# Fitting a minibinder to a nucleotidyltransferase domain

A protein surface that mixes negative charge with exposed hydrocarbon poses an awkward problem. Carboxylates need polar partners when they lose their water, while the oily side chains nearby need a close nonpolar fit. The site considered here, on a nucleotidyltransferase domain-containing protein from Bacillota, presented both demands to a helical minibinder of 90 residues.

Target sequence: MISDSEMEKYIEGWRRRADQARRRMEEQAREAFAAAKRLAGMLAAEPGVRRVWLYGSLAGYFKGYRRFEEDSDIDLAVEGLPPKDYFPVLARLNRELERNVDLIDLDACPAALKEAVQERGILLYERPELAADPCQRTAGPG

Starting binder: MSREEAEEALRAREEGKRRMKELSREAGLSERVGLEAFNNLFEGLSREGLPVTEERVDEYHEKVKERIREVGDDERKLEELFEEIVEEIL

The two are predicted to dock like this:
């Protein structure tokens, strides 16, 4: 039979390992978010780009509705990227980081997917003139 | 657009992405190759208003698998290959 003192040591050991794992996961998530912001800056420099979103597990983690997954992709979505630039830009983003990059062209994708990304994602970049009208375009019919 | 339709669209894309990455791993290719292939396929399908389906993912990946040996690990050649195969599927 394990004594109360021995049980306390087991419990503390499990808690310590869990705390370490949690802190590592949080650090990785912050690093991935910082990387996503750098990629959004690269996208923002492209002519025509209006908005860049983070979505997927990383966005869900920071919004509180998903657990962070180690080595998850950086899931980005872009509005305003000219079609001719999609493939070259995607290639540049994938060369920038060790993490894999997923990029949705929101101007080309099905409307349902665009809505899902905008509802569940985190806005990383918005062109300044669009930010000046916070109520703009949200009331219009589709 | 109902919230259910939006959520299903995201799930359907995630399923196709997962399948492409899995096929690539099974073929001895990296998950990065699978993701790049999927991104190219999805963009091409989206431009034509076509849905991503298991059949399209499988067809695309078979063409990638057949030709990728000639390219090796050259990232620029891989990007060119993916674009080329997208055009062939469409």
């Amino acid at each position: 039979m394990i004594s109360d003192s021995e049980m306390e040591k087991y419990i503390e050991g499990w808690r310590r390992r869990a705390d370490q794992a949690r802190r590592r996961m949080e650090e990785q998530a912050r690093e991935a978010f910082a990387a996503a912001k750098r990629l959004a800056g690269m996208l923002a420099a492209e002519p025509g780009v209006r908005r860049v979103w983070l979505y997927g597990s990383l966005a869900g983690y920071f919004k509180g509705y998903r657990r962070f997954e180690e080595d998850s992709d950086i899931d980005l979505a872009v509005e305003g990227l000219p079609p001719k630039d999609y493939f070259p830009v995607l290639a540049r983003l994938n060369r920038e980081l060790e993490r894999n990059v997923d990029l949705i062209d929101l101007d080309a994708c099905p409307a349902a997917l665009k809505e899902a990304v905008q509802e569940r994602g985190i806005l990383l970049y918005e062109r300044p003139e669009l930010a000046a009208d916070p109520c703009q375009r949200t009331a219009g019919p589709g | 657009m109902s919230r259910e339709e939006a959520e299903e669209a995201l799930r359907a894309r995630e399923e196709g992405k997962r399948r492409m990455k899995e096929l690539s791993r099974e073929a001895g290719l990296s998950e990065r190759v699978g993701l790049e292939a999927f991104n190219n396929l999805f963009e091409g399908l989206s431009r034509e208003g076509l849905p991503v389906t298991e059949e399209r993912v499988d067809e695309y990946h078979e063409k990638v698998k057949e030709r990728i040996r000639e390219v090796g690990d050259d990232e620029r050649k891989l990007e060119e290959l993916f674009e080329e195969i997208v055009e062939e599927i469409l």

All structures and binding effects described here were predicted by computation, and none was measured. A script chose replacements in the binder, and each variant was compared with its parent sequence, the best design up to that point.

## 1. Ala6Pro and Ala9Asn

In the binder's first helix, Ala6 rested against target Ala116, and Ala9 against target Ala112 and Leu113. Predicted binding was sharply reduced, and the model found no reliable way to seat the variant. Proline may have disturbed the helix, or asparagine may have been too polar for this snug contact.

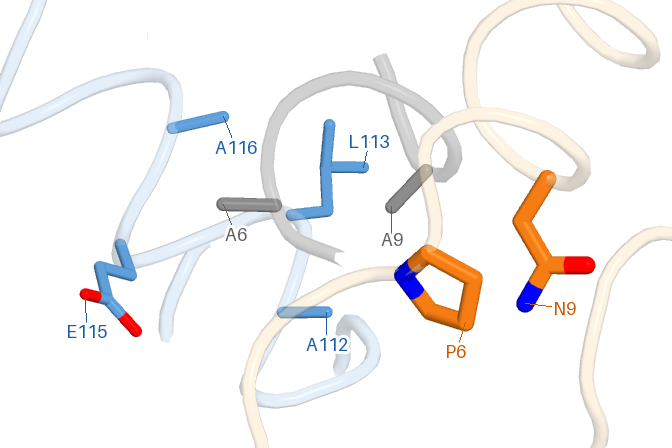
Ala6Pro and Ala9Asn are overlaid on the parent's pose, with old side chains gray, new ones orange, and target Ala112, Leu113 and Ala116 blue. Only one of the repeated predictions is pictured each time, with dashes for its possible hydrogen bonds; some don't hold up in repeat predictions, and the text doesn't count them.

## 2. Leu35Glu and Ser46Asp

On the second helix, Leu35 lay across target Asp73, Asn100, Val101 and Asp102, while Ser46 touched target Ala108. The variant was far less likely to bind, by the model, and its position was uncertain. Repulsion between Glu35 and the target's aspartates was a plausible cause, although Asp46 also added negative charge.

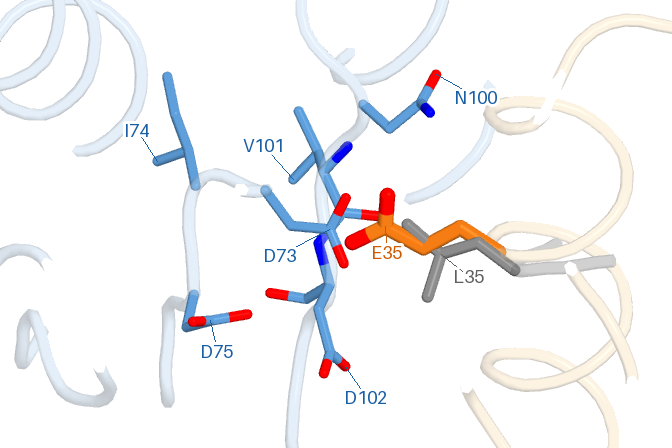
Leu35Glu is overlaid on the parent's pose near target Asp73, Asn100 and Asp102.

## 3. Leu10Arg and Arg47Leu

Leu10, in the first helix, nestled among target Tyr55, Leu113 and Ala116. Arg47, in the second, hydrogen-bonded to the backbone of target Pro83. Predicted affinity fell steeply, and no convincing complex emerged. Burying a charge at position 10 was probably costly, and the Leu47 side chain could offer no hydrogen bond.

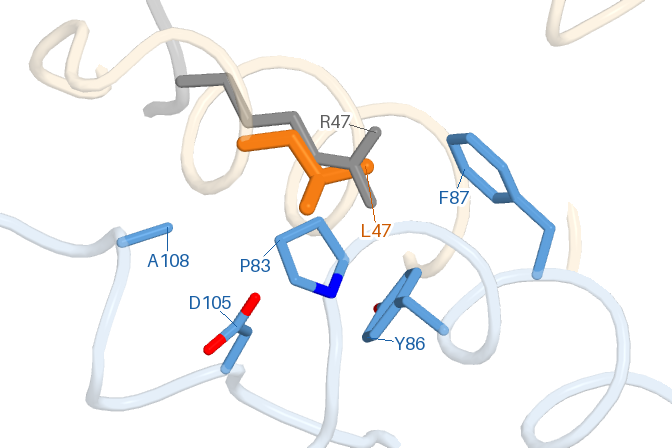
Arg47Leu is overlaid on the parent's pose beside target Pro83, Tyr86 and Asp105.

## 4. Glu7Asp and Asn39Val

Glu7, in the first helix, formed a salt bridge with target Arg120. Asn39, in the second, touched target Leu90 and Asp102 and hydrogen-bonded to the backbone of target Leu103. The pair was predicted to boost binding, and this variant became the parent sequence.

Asp7 kept the salt bridge, while Val39 traded the hydrogen bond for nonpolar contact with target Phe87 and Leu90. A close approach of like charges, binder Glu14 and target Asp102, also disappeared. Better packing or less repulsion could have helped, but neither replacement was tested alone.

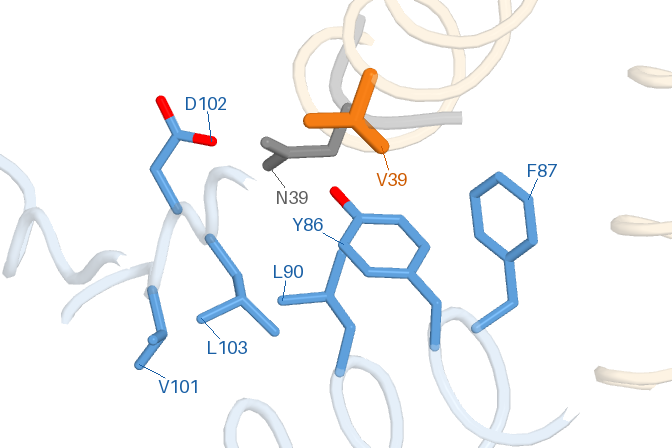
Asn39Val is shown with target Phe87, Leu90, Asp102 and Leu103.

## 5. Val39Asn and Asn40Leu

Val39 contacted target Phe87 and Leu90, and its neighbor Asn40 also met that phenylalanine. Predicted binding was essentially unchanged, so the parent stayed. Asn39 hydrogen-bonded to target Tyr86, Asp102 and the Leu103 backbone, while Leu40 covered target Tyr86 and Phe87. Both replacements may have been neutral, or their effects may have cancelled.

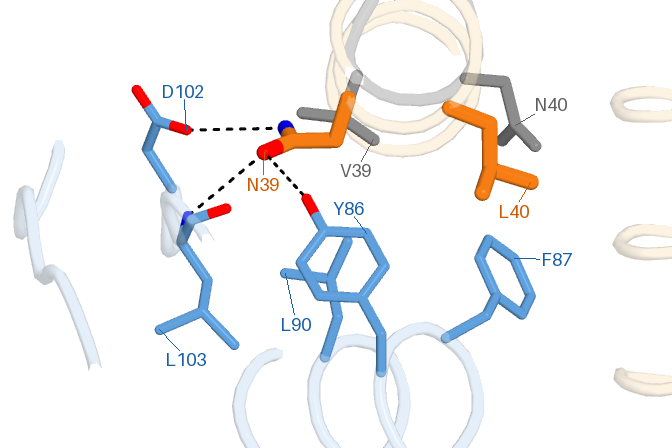
Val39Asn and Asn40Leu appear beside target Tyr86, Phe87, Leu90 and Asp102.

## 6. Glu43Asn and Arg47Leu

Farther along the second helix, Glu43 leaned on target Tyr86 and Phe87, whereas Arg47 had no consistent partner in this parent. Predicted affinity dropped markedly. Asn43 only grazed target Tyr86, and Leu47 made no lasting contact. Shortening residue 43 may have removed useful packing, though losing the arginine could also have mattered.

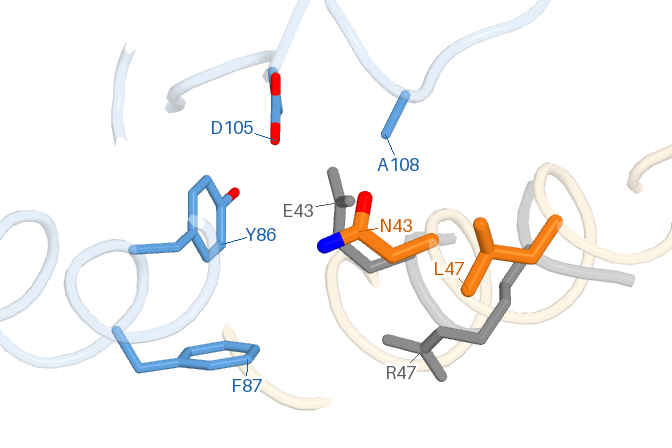
Glu43Asn and Arg47Leu are drawn with target Tyr86, Phe87 and Asp105.

## 7. Ala6Trp and Asp7Gln

Ala6 sat against target Glu115 and Ala116, and Asp7 paired with target Arg120. These replacements were predicted to diminish binding greatly, leaving no dependable bound structure. Tryptophan was probably too large for the space, and neutral glutamine could not preserve the salt bridge.

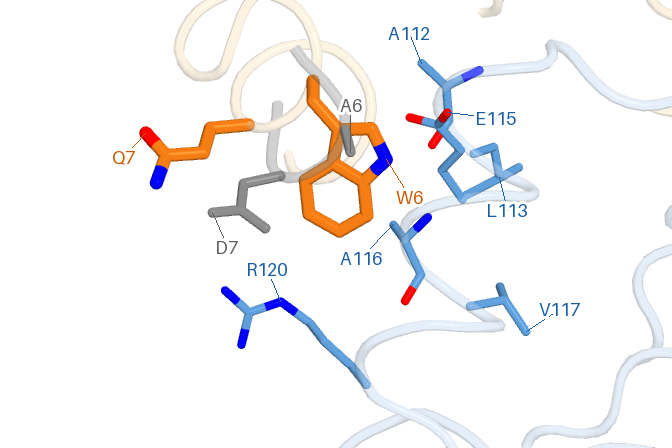
Ala6Trp and Asp7Gln are overlaid on the parent's pose near target Glu115, Ala116 and Arg120.

## 8. Asn40Leu and Arg76Glu

Asn40 touched target Phe87, while Arg76, in the fourth helix, had no regular contact with the target. Predicted binding improved, and both replacements were carried forward in the new parent sequence.

Leu40 lay against target Phe87, arguably a better match for the ring than an amide. Binder Glu36 gained packing with target Phe87 and Leu90 and a hydrogen bond to target Asn94. Glu76 found no target partner, but an indirect benefit from the charge reversal remained possible.

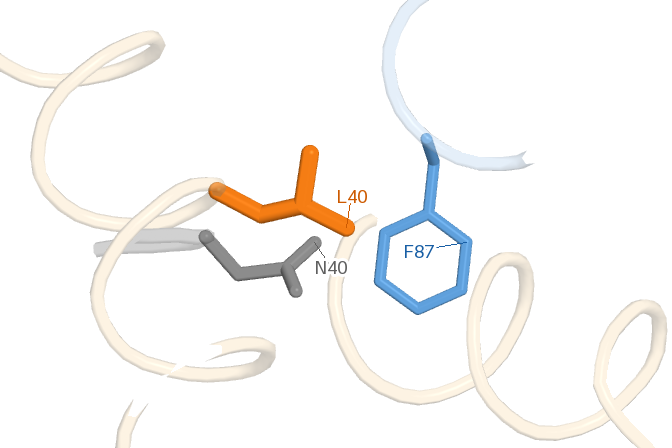
Asn40Leu is shown next to target Phe87.

## 9. Met1Pro and Glu36Ile

At the binder's tip, Met1 touched target Ala111, Ala112 and Glu115. In the second helix, Glu36 spanned target Phe87, Leu90 and Asn94. Predicted affinity fell. Pro1 no longer reached target Ala111, and Ile36 retained only target Leu90, suggesting that glutamate's reach or hydrogen bond had been useful.

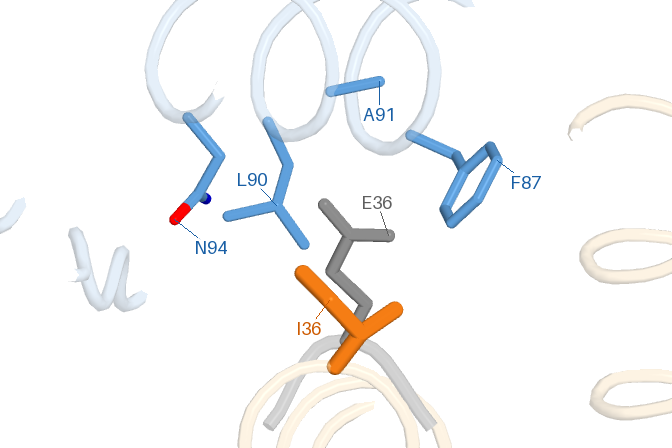
Glu36Ile appears with target Phe87, Leu90 and Asn94.

## 10. Met1Pro and Leu10Met

Met1 again began beside target Ala111, Ala112 and Glu115, with Leu10 against target Tyr55 and Leu113. The variant was about as likely to bind as its parent, by the model, and was not adopted. Met10 preserved leucine's contacts and added target Ala116, as suited another flexible nonpolar residue. Unless it masked a cost of Pro1, the previous variant's loss probably came from Ile36.

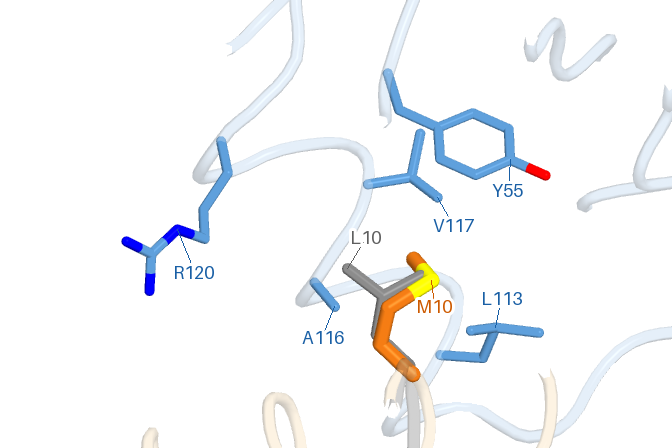
Leu10Met is shown among target Tyr55, Leu113 and Ala116.

## 11. Arg47Leu and Val64Leu

Neither Arg47 nor Val64, in the third helix, consistently touched the target. Predicted binding was greatly reduced, even though Leu47 now reached target Pro83 and Ala108 and Leu64 remained off the interface. The contacts did not explain this result.

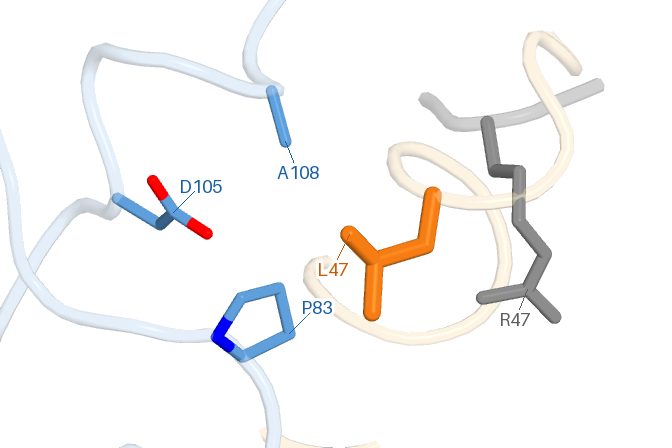
Arg47Leu is drawn with target Pro83, Asp105 and Ala108.

## 12. Lys17Arg and Val39Leu

From the first helix, Lys17 formed salt bridges with target Asp73, Asp75 and Asp102. Val39 rested on target Tyr86 and Leu90 in this parent. Predicted affinity plunged, and the binder could not be placed reliably. Both replacements conserved chemistry but added bulk, so crowding at either site was a reasonable suspect.

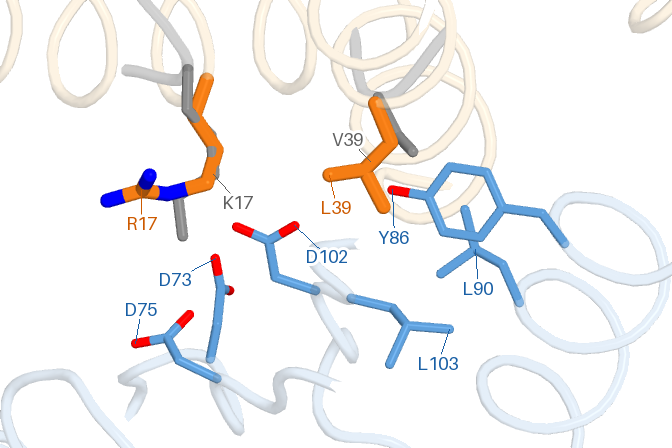
Lys17Arg and Val39Leu are overlaid on the parent's pose with target Asp73, Asp75, Tyr86, Leu90 and Asp102.

## 13. Glu5Lys and Leu40Phe

Glu5, in the first helix, brushed target Ala112, and Leu40 met target Phe87. The pair was predicted to diminish binding. Both new residues kept those partners, but binder Glu36 lost its contacts with target Leu90 and Asn94. The larger ring may have shifted the local fit, although the charge reversal could not be excluded.

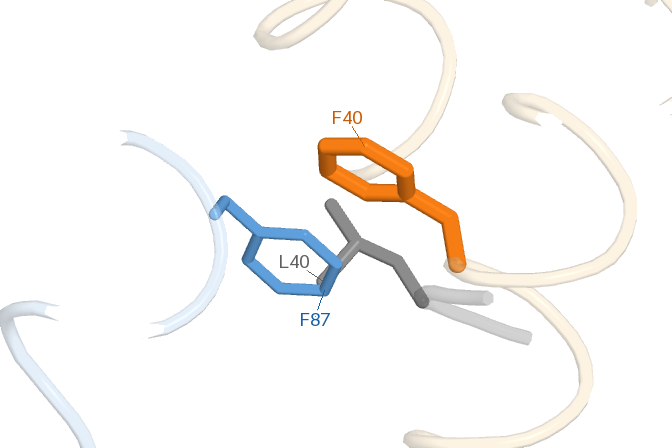
Leu40Phe appears alongside target Phe87.

## 14. Leu10Lys and Glu75Gln

Leu10 contacted target Tyr55 and Leu113. Glu75, in the fourth helix, touched target Ala91 and formed a salt bridge with target Arg95. The model judged binding much less likely and gave no trustworthy arrangement. As with arginine earlier, a charge at position 10 probably suited its nonpolar surroundings poorly, and Gln75 also gave up an ion pair.

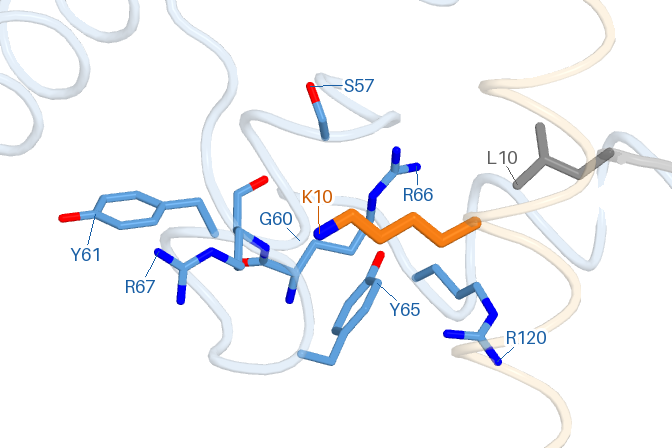
Leu10Lys is overlaid on the parent's pose, with target Tyr61, Tyr65 and Arg120 among the residues drawn.

## 15. Glu31Pro and Glu36Val

Early in the second helix, Glu31 skimmed target Asn100. Glu36 lay on target Phe87 and Leu90 and hydrogen-bonded to target Asn94. A large fall in predicted affinity followed. Pro31 kept the glancing contact, while Val36, like isoleucine before it, held only target Leu90. Those lost contacts, helix strain from proline, or both could have been responsible.

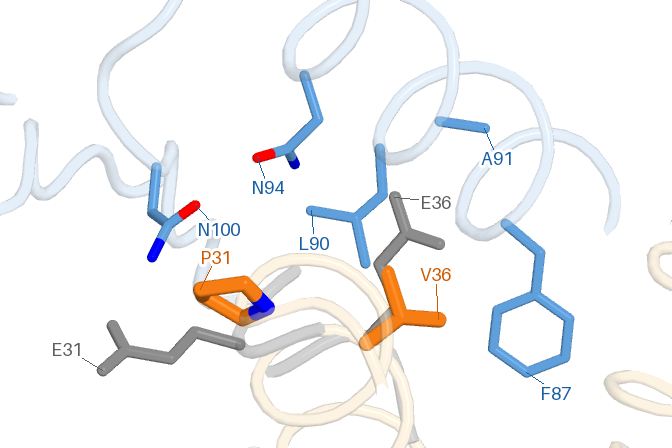
Glu36Val and Glu31Pro are shown with target Phe87, Leu90, Asn94 and Asn100.

## 16. Lys17Arg and Glu36Gln

Lys17 bridged the target's aspartate cluster, and Glu36 engaged target Phe87, Leu90 and Asn94. Predicted binding was strongly reduced. Arg17 paired with target Asp73 and Asp102 but missed Asp75, and Gln36 kept only target Phe87. Binder Ala9 also lost its packing, hinting that these conservative replacements had shifted the first helix.

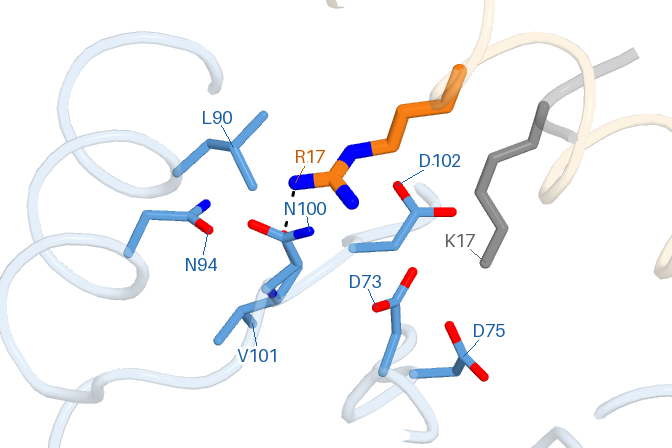
Lys17Arg is drawn near target Asp73, Asp75 and Asp102.

## 17. Val39Asn and Glu43Phe

Val39 touched target Tyr86 and Leu90, while Glu43 met the same tyrosine and lay near the like charge of target Asp105. Predicted binding was about the same, and the parent was retained. Asn39 again made its hydrogen bonds, and Phe43 spread across target Pro83, Tyr86, Asp105 and Ala108. The cost of stripping water from polar groups may have offset the added contacts.

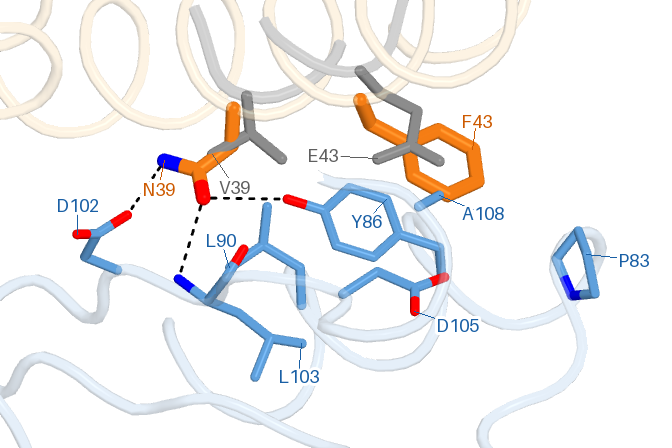
Val39Asn and Glu43Phe appear with target Pro83, Tyr86, Asp102 and Asp105.

## 18. Ala6Tyr and Glu79Asp

Ala6 faced target Ala116, and Glu79 reached from the fourth helix to target Phe87. The variant was far less likely to bind, by the model, with no well-defined complex. Tyrosine probably crowded position 6, as tryptophan may have done, while the shorter Asp79 might have fallen short of the target's ring.

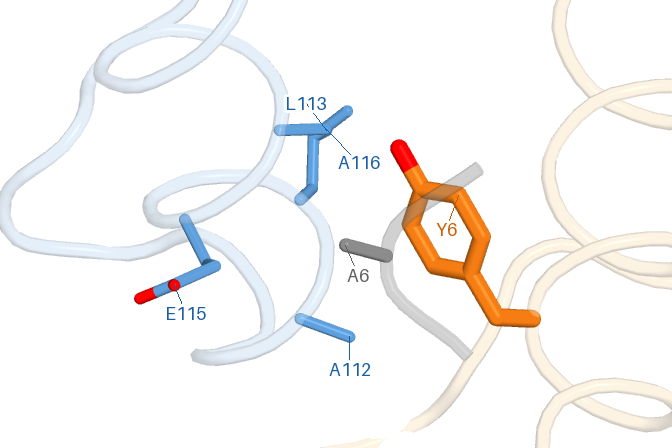
Ala6Tyr is overlaid on the parent's pose beside target Ala112, Glu115 and Ala116.

## 19. Arg13Met and Leu35Ser

Arg13, in the first helix, hydrogen-bonded to target Tyr55, paired with target Asp102 and lay against target Ile104. Leu35 covered target Asn100, Val101 and Asp102. Predicted affinity fell sharply, and the binding geometry was unresolved. Methionine lacked arginine's charge and hydrogen-bond donors, and serine offered little packing surface, so either could have undermined the interface.

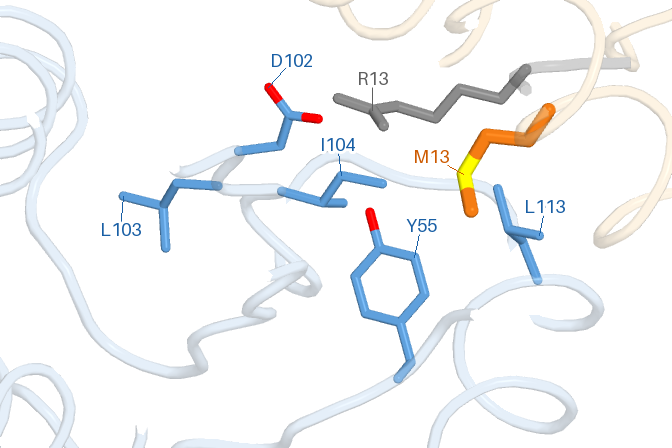
Arg13Met is shown with target Tyr55, Asp102 and Ile104.

## What this target wants from a binder

Variant 8 had the best predicted binding overall, carrying Glu7Asp, Asn39Val, Asn40Leu and Arg76Glu relative to the start.

Final binder: MSREEADEALRAREEGKRRMKELSREAGLSERVGLEAFVLLFEGLSREGLPVTEERVDEYHEKVKERIREVGDDEEKLEELFEEIVEEIL

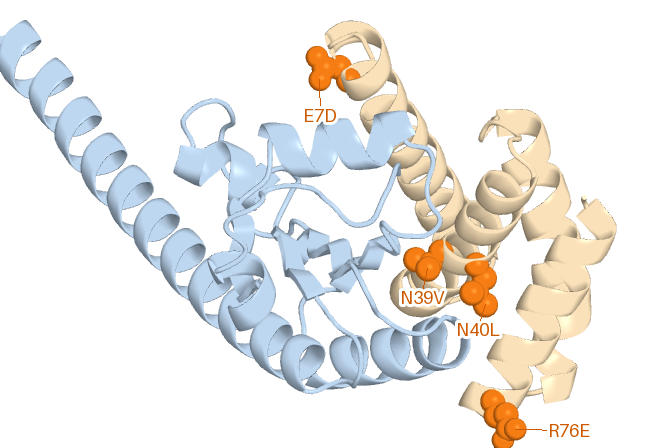
The final complex shows the target in pale blue, the binder in pale orange, and side chains that differ from the start as orange spheres.

The predictions favored positive charge facing the target's Asp73, Asp75 and Asp102, supplied by binder Arg13, Lys17 and Lys21. Along the same helix, they favored small residues at 6 and 9, leucine or methionine at 10, and an acid at 7 opposite target Arg120.

On the binder's second helix, the favored combination was nonpolar Leu35 over the target's strand, Val39 and Leu40 against target Tyr86, Phe87 and Leu90, and Glu36 reaching target Asn94. Asparagine at 39 and phenylalanine at 43 appeared tolerable in the combinations tried. From the fourth helix, Glu75 paired with target Arg95, while Glu79 and Phe82 flanked target Phe87.

Because replacements came in pairs, the lessons for single positions remain inferences. With that limit, the predictions favored a binder that avoided bulk or proline at 6, positive charge at 10, polar residues at 35, arginine in place of Lys17, leucine in place of Arg47, and the loss of Arg13 or Glu36.